# Designing a minibinder against a Lactobacillaceae ubiquitin-like domain

The site on this ubiquitin-like domain-containing protein from Lactobacillaceae posed a problem of mixed chemistry. A strand edge offered backbone hydrogen bonds, while nonpolar side chains on that strand and a neighbouring helical patch lay among charged and polar groups, many of them arginines. A binder had to cover nonpolar surface without stranding those groups away from water or a suitable partner.

Target sequence: MIVEERWIRLELIYQKQSLDLKIRRQMTVAQLDQRLKPLLRQQFGIQTAFQLRLWQRSQKFEGSIGDLAIGDGERLIVELVAN

Starting minibinder, 94 residues: MKKEKKYIVKRVKRIELEDGSVLFEYEVEMENGKRIRILVLLSSDGDLIPVYNNLDGSKKVSKKDIESFEEFFEELEKEYKRVLEERRRRRRRR

All complexes were computer models, and the outcomes drawn from them were predictions rather than measurements. Each mutant carried substitutions in the binder and was compared with the baseline, the best design up to that point, from which it was made.

## The interface rim

The first mutant, Arg37Lys with Lys60Arg, was predicted to be neutral. On binder strand 3, Arg37 had hydrogen-bonded to target Gln43, whereas the shorter lysine found no lasting partner. In a binder loop, Arg60 kept the salt bridges to target Glu11 and Asp20, adding packing against Glu11 and a hydrogen bond to the Gly73 backbone. However, its positive charge now lay near target Arg75 as well as Arg9. Gains and losses may have cancelled, and neither substitution was kept.

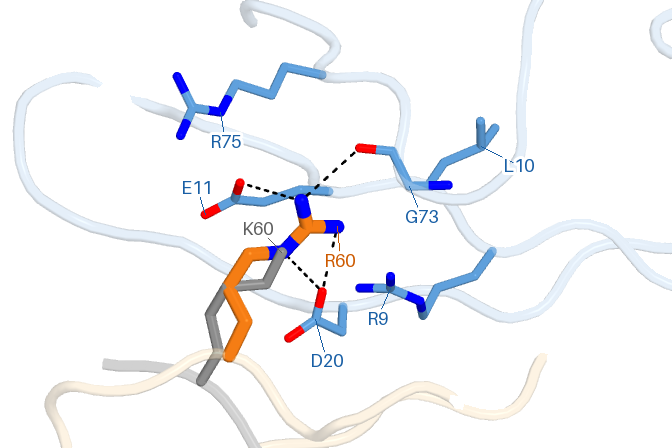
Lys60Arg, with the old side chain in gray, the new one in orange, and target Arg9, Leu10, Glu11, Asp20, Gly73 and Arg75 in blue. In every panel, a dashed line is a polar contact in that particular model; the text follows the consensus of the predictions, so the two can differ.

Leu48Thr with Glu77Leu matched the baseline in silico and was set aside. Binder position 48, on strand 4, only grazed the target with either residue. On the binder helix, Leu77 traded a salt bridge to target Arg24 for packing against target Trp7. Binder Asp47 picked up a bridge to Arg24, perhaps compensating, while binder Ile49 lost contact with target Ile23.

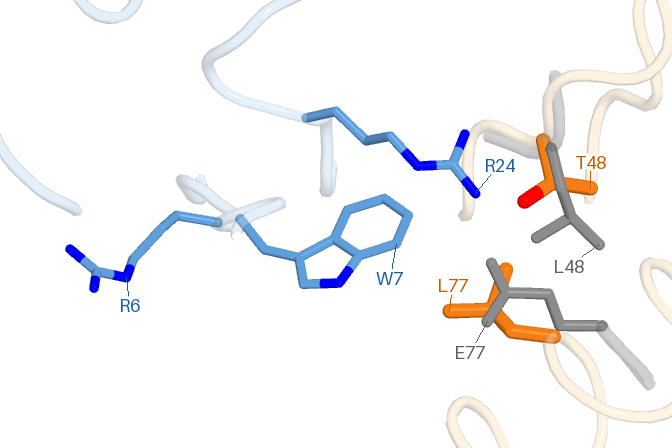
Glu77Leu and Leu48Thr, shown with target Arg6, Trp7 and Arg24.

## Around the target's helical patch

Leu23His underperformed in silico and was dropped. Leu23, on binder strand 2, had rested against target Leu39, and the mutant could not be placed reliably on the target. A flat, polar imidazole was probably a poor replacement in a contact between aliphatic side chains.

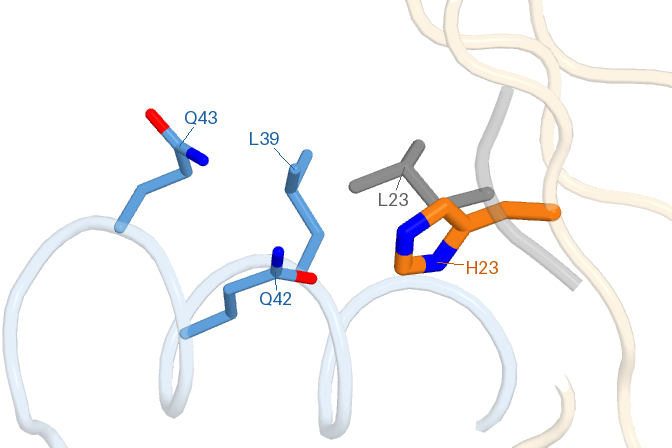
Leu23His, shown with target Leu39, Gln42 and Gln43.

Combining Leu41Phe with Glu70Pro was predicted to be deleterious, so the baseline stood. Leu41 on binder strand 3 had packed against target Arg35, and Glu70 on the binder helix had formed a salt bridge with target Lys22. No dependable binding geometry emerged. The ring may have crowded the interface, while proline removed a charge and could have distorted the helix, but their effects were not separable.

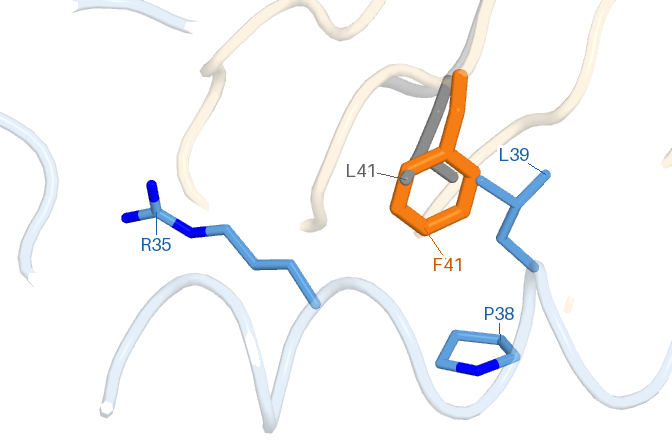
Leu41Phe, shown with target Arg35, Pro38 and Leu39.

The Leu41Lys and Ser43Phe mutant underperformed by a wide margin in silico and was discarded. Both original residues, on binder strand 3, had lain against target Arg35, and the model left the new arrangement uncertain. Lysine plausibly brought a repelling charge toward that arginine, and phenylalanine may have needed far more room than serine had occupied.

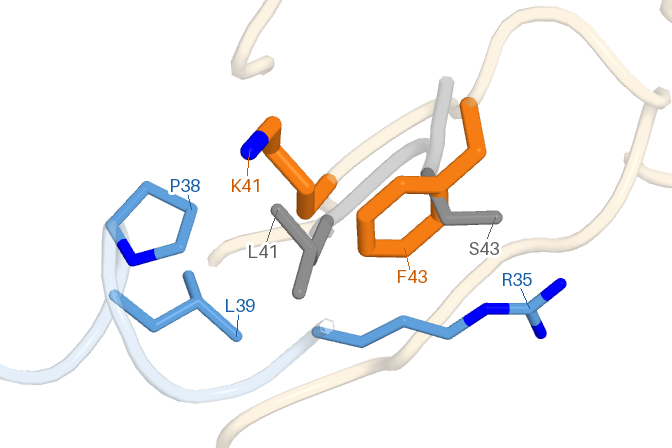
Leu41Lys and Ser43Phe, with target Arg35, Pro38 and Leu39.

Glu18Ser with Tyr52Ile made no appreciable predicted difference and was not retained. In a binder loop, Ser18 gave up the salt bridge to target Arg41 and merely brushed it. On binder strand 4, Ile52 lost the tyrosine's packing against target Asp20 and Lys22 but preserved the backbone hydrogen bond to Asp20. Isoleucine suits a strand, and the backbone pairing may have mattered more than the ring.

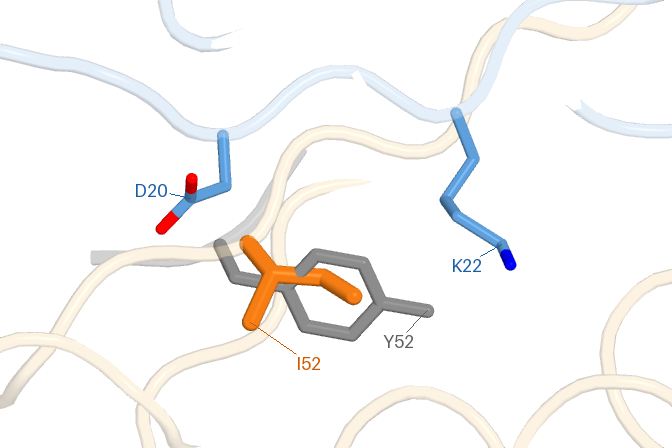
Tyr52Ile, shown with target Asp20 and Lys22.

Together, Leu23Gln and Leu41Tyr were predicted to be deleterious, and neither was kept. The binder leucines had contacted target Leu39 and Arg35, respectively, but the mutant gave no trustworthy complex. Polar replacements at binder position 23 had now fared poorly in both mutants tried, suggesting a need for nonpolar packing. Every mutant at binder position 41 had also underperformed, though always with another substitution present.

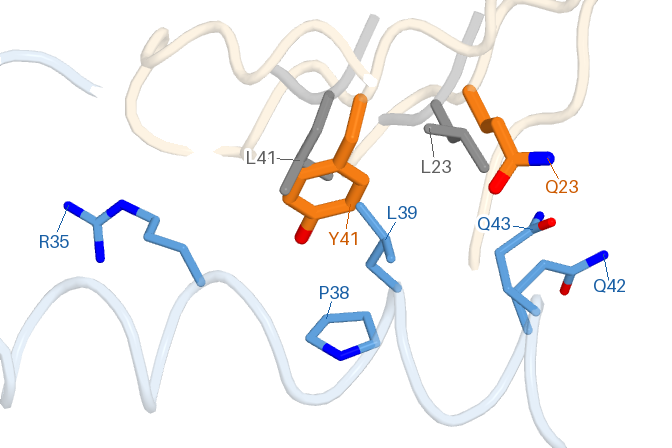
Leu41Tyr and Leu23Gln, with target Arg35, Pro38, Leu39, Gln42 and Gln43.

Leu17Lys with Glu70Gln fell far below the baseline in silico and was rejected. Leu17 on binder strand 1 had covered target Pro38, while binder Glu70 had paired with target Lys22. The mutant's placement was unresolved. Putting a charge against the nonpolar proline ring, in an already basic region, could have been costly, as could neutralizing the partner of Lys22.

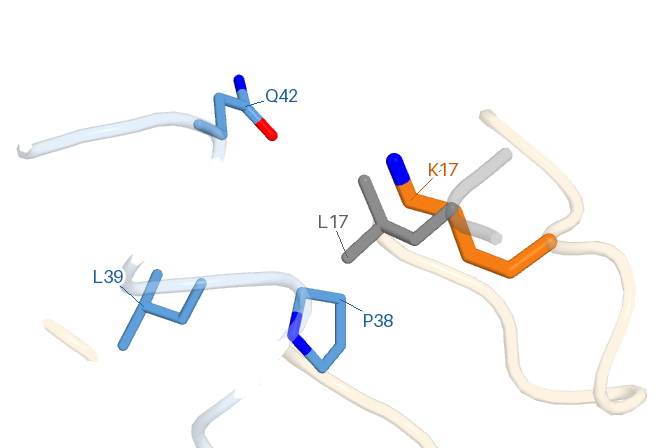
Leu17Lys, shown with target Pro38, Leu39 and Gln42.

## The paired strand and binder loops

Glu4Phe was predicted to be neutral and was not adopted. Neither residue, in the binder's N-terminal loop, made a persistent contact with the target, which probably explained why so large a chemical change had so little effect.

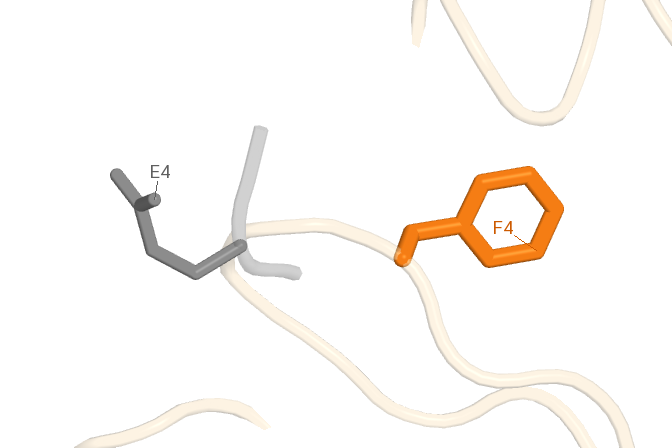
Glu4Phe, with the old binder laid onto the new pose and no target residue close enough to be drawn.

Pro50Asp performed on a par with the baseline in silico, and proline stayed. On binder strand 4, Pro50 had packed against target Trp7 and Lys22 and made a backbone hydrogen bond with Lys22. Aspartate lost the Trp7 contact but preserved the interactions with Lys22. As at binder position 52, a new side chain seemed tolerable while the strands remained paired.

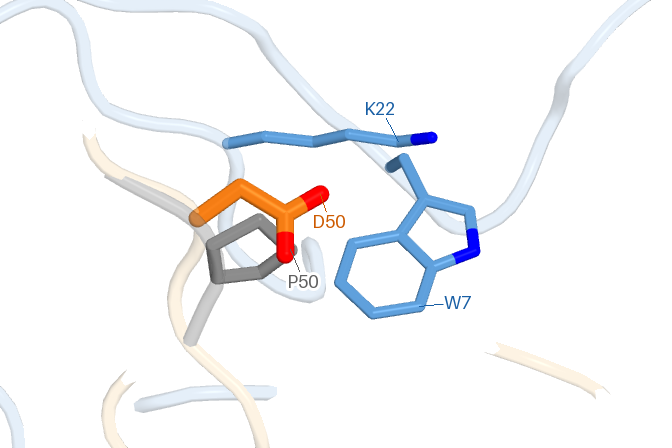
Pro50Asp, shown with target Trp7 and Lys22.

Ile49Tyr was predicted to be strongly deleterious and was discarded. Ile49, also on binder strand 4, had nestled among target Ile23, Met27 and Arg35. With tyrosine, the model settled on no convincing binding mode. The space probably suited a compact aliphatic group and could not accept a long ring with a polar tip. Because neighbouring side chains on a strand point to opposite faces, adjacent positions can differ sharply in tolerance.

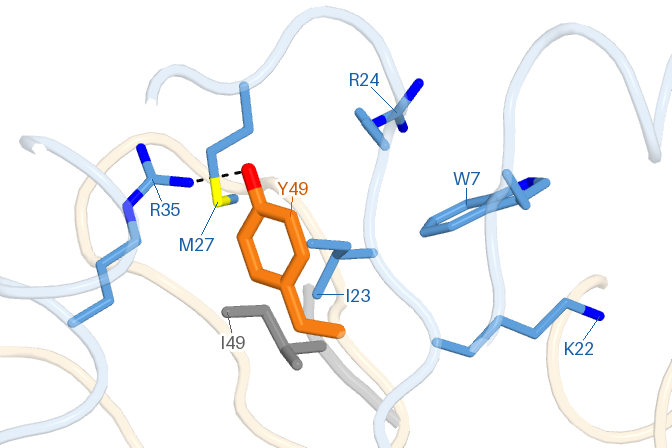
Ile49Tyr, with target Trp7, Lys22, Ile23, Arg24, Met27 and Arg35.

For Asn53Lys with Val61Pro, the prediction was neutral and the baseline was unchanged. Both binder loop positions behaved much as before: residue 53 lay against target Leu19, and residue 61 only skimmed target Asp20. Binder Tyr52 lost its packing against target Lys22 without an evident net cost.

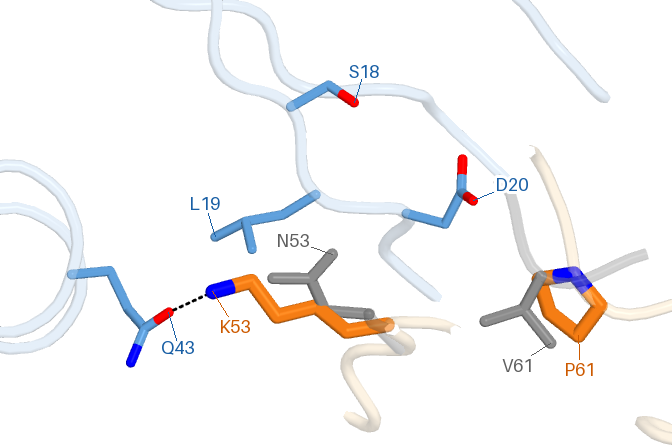
Asn53Lys and Val61Pro, with target Ser18, Leu19, Asp20 and Gln43.

## The binder helix and the target's basic residues

Glu70Asp outperformed the baseline in silico and was carried forward. On the binder helix, both glutamate and aspartate formed a salt bridge with target Lys22, so the contacts alone did not explain the gain. Being one methylene shorter, aspartate may have given up less flexibility in forming the same pair.

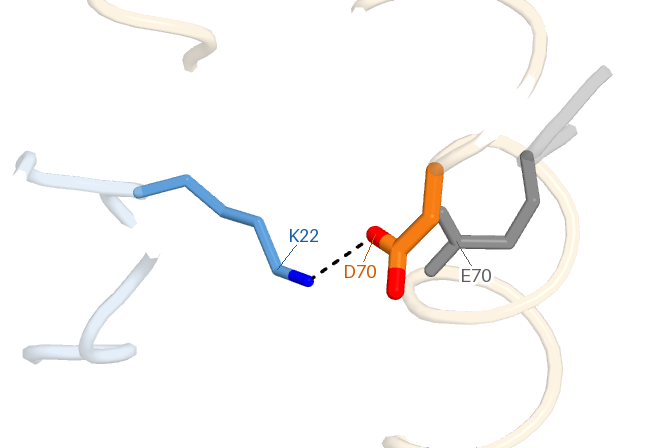
Glu70Asp, shown with target Lys22.

Adding Glu18Asp and Glu67Asn was predicted to be beneficial, and this mutant became the baseline. Binder Asp18 maintained the loop's salt bridge to target Arg41. On the binder helix, Glu67 had sat near the like charges of target Glu5 and Asp72, whereas Asn67 hydrogen-bonded to target Lys22. Binder Tyr52 also gained packing against target Leu21. Relief of repulsion was a plausible cause, although neither substitution was tested alone.

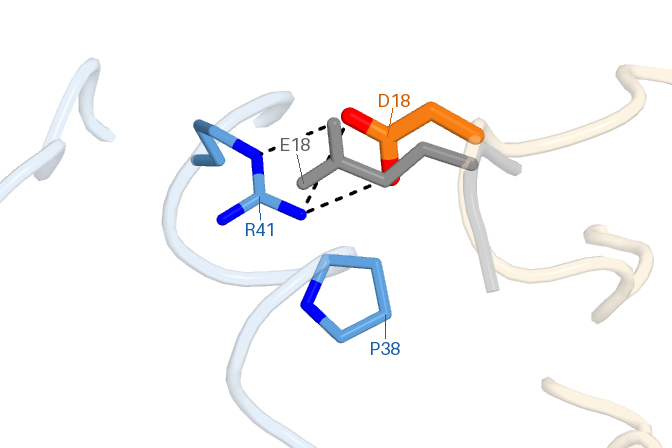
Glu18Asp, shown with target Pro38 and Arg41.

Asp47Ala with Asn67Asp outperformed that baseline in silico, and both were kept. On binder strand 4, Ala47 still lay against target Arg35 but gave up the salt bridge. Binder Asp67 replaced the asparagine's hydrogen bond with salt bridges to target Arg9 and Lys22. Since glutamate here had lain near acidic residues, the placement of the charge may have mattered as much as its sign.

Elsewhere, binder Leu17 gained contact with target Gln42, and binder Asn53 gained packing and a hydrogen bond with target Asp20. Binder Leu48 and Tyr52 lost packing against target Trp7 and Lys22, respectively, and binder Lys60 lost its bridge to target Glu11. The benefit could not be assigned to either substitution.

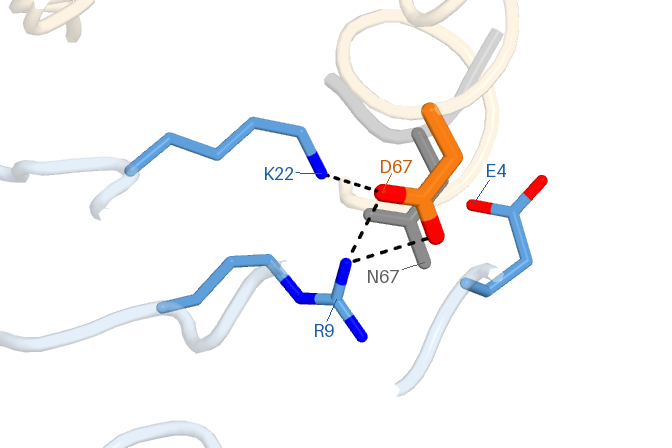
Asn67Asp, shown with target Glu4, Arg9 and Lys22.

Ile66Phe was predicted to be deleterious and was not kept. In the baseline, Ile66 on the binder helix made only glancing contact with target Arg9 and Lys22. Phenylalanine packed against both and against target Asp20, and added a backbone hydrogen bond to Lys22. Meanwhile, binder Asn53 lost its interactions with Asp20 and hydrogen-bonded to target Gln43 instead, and binder Tyr52 lost contact with target Leu21. The ring may have gained its contacts at the expense of the fit along the paired strand.

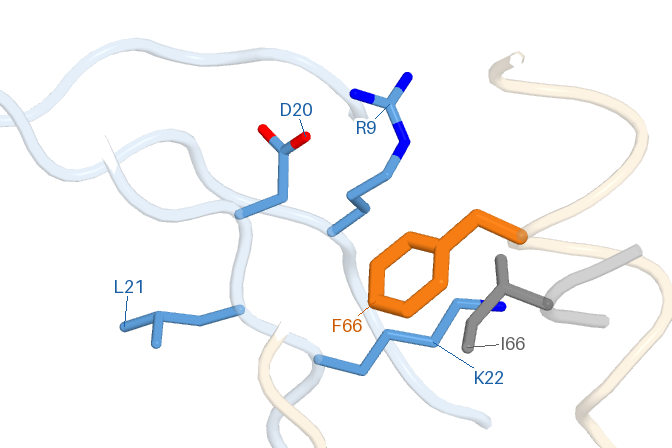
Ile66Phe, with target Arg9, Asp20, Leu21 and Lys22.

## The whole interface

The best design carried Glu18Asp, Asp47Ala, Glu67Asp (by way of asparagine) and Glu70Asp, and it far outperformed the starting design in silico. Its interface was modelled with confidence.

Final sequence: MKKEKKYIVKRVKRIELDDGSVLFEYEVEMENGKRIRILVLLSSDGALIPVYNNLDGSKKVSKKDIDSFDEFFEELEKEYKRVLEERRRRRRRR

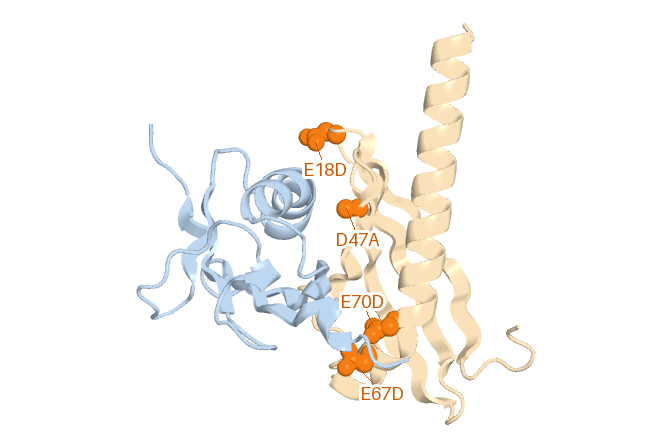
The final complex, with the target in pale blue, the binder in pale orange and the side chains that differ from the start as orange spheres.

The predictions favored a binder strand paired with the target's edge, with the backbones of binder positions 50 and 52 bonded to target Lys22 and Asp20. Their side chains had some latitude. Aliphatic packing appeared less forgiving, most clearly for binder Ile49 against target Ile23, Met27 and Arg35, and binder Leu23 against target Leu39. Leucine also seemed preferable at binder positions 17 and 41, facing the helical patch, though that evidence came only from double mutants.

Around this core, the predictions favored short acidic side chains facing basic residues: binder Asp70 toward target Lys22 and, with less direct support, binder Asp67 toward target Arg9 and Lys22 and binder Asp18 toward target Arg41. Not every salt bridge appeared necessary, and alanine sufficed at binder position 47. The predictions argued against polar or positive replacements for the core leucines, aromatic bulk at binder positions 49 and 66, and, more tentatively, large rings at 41 and 43 or loss of the acid at 70.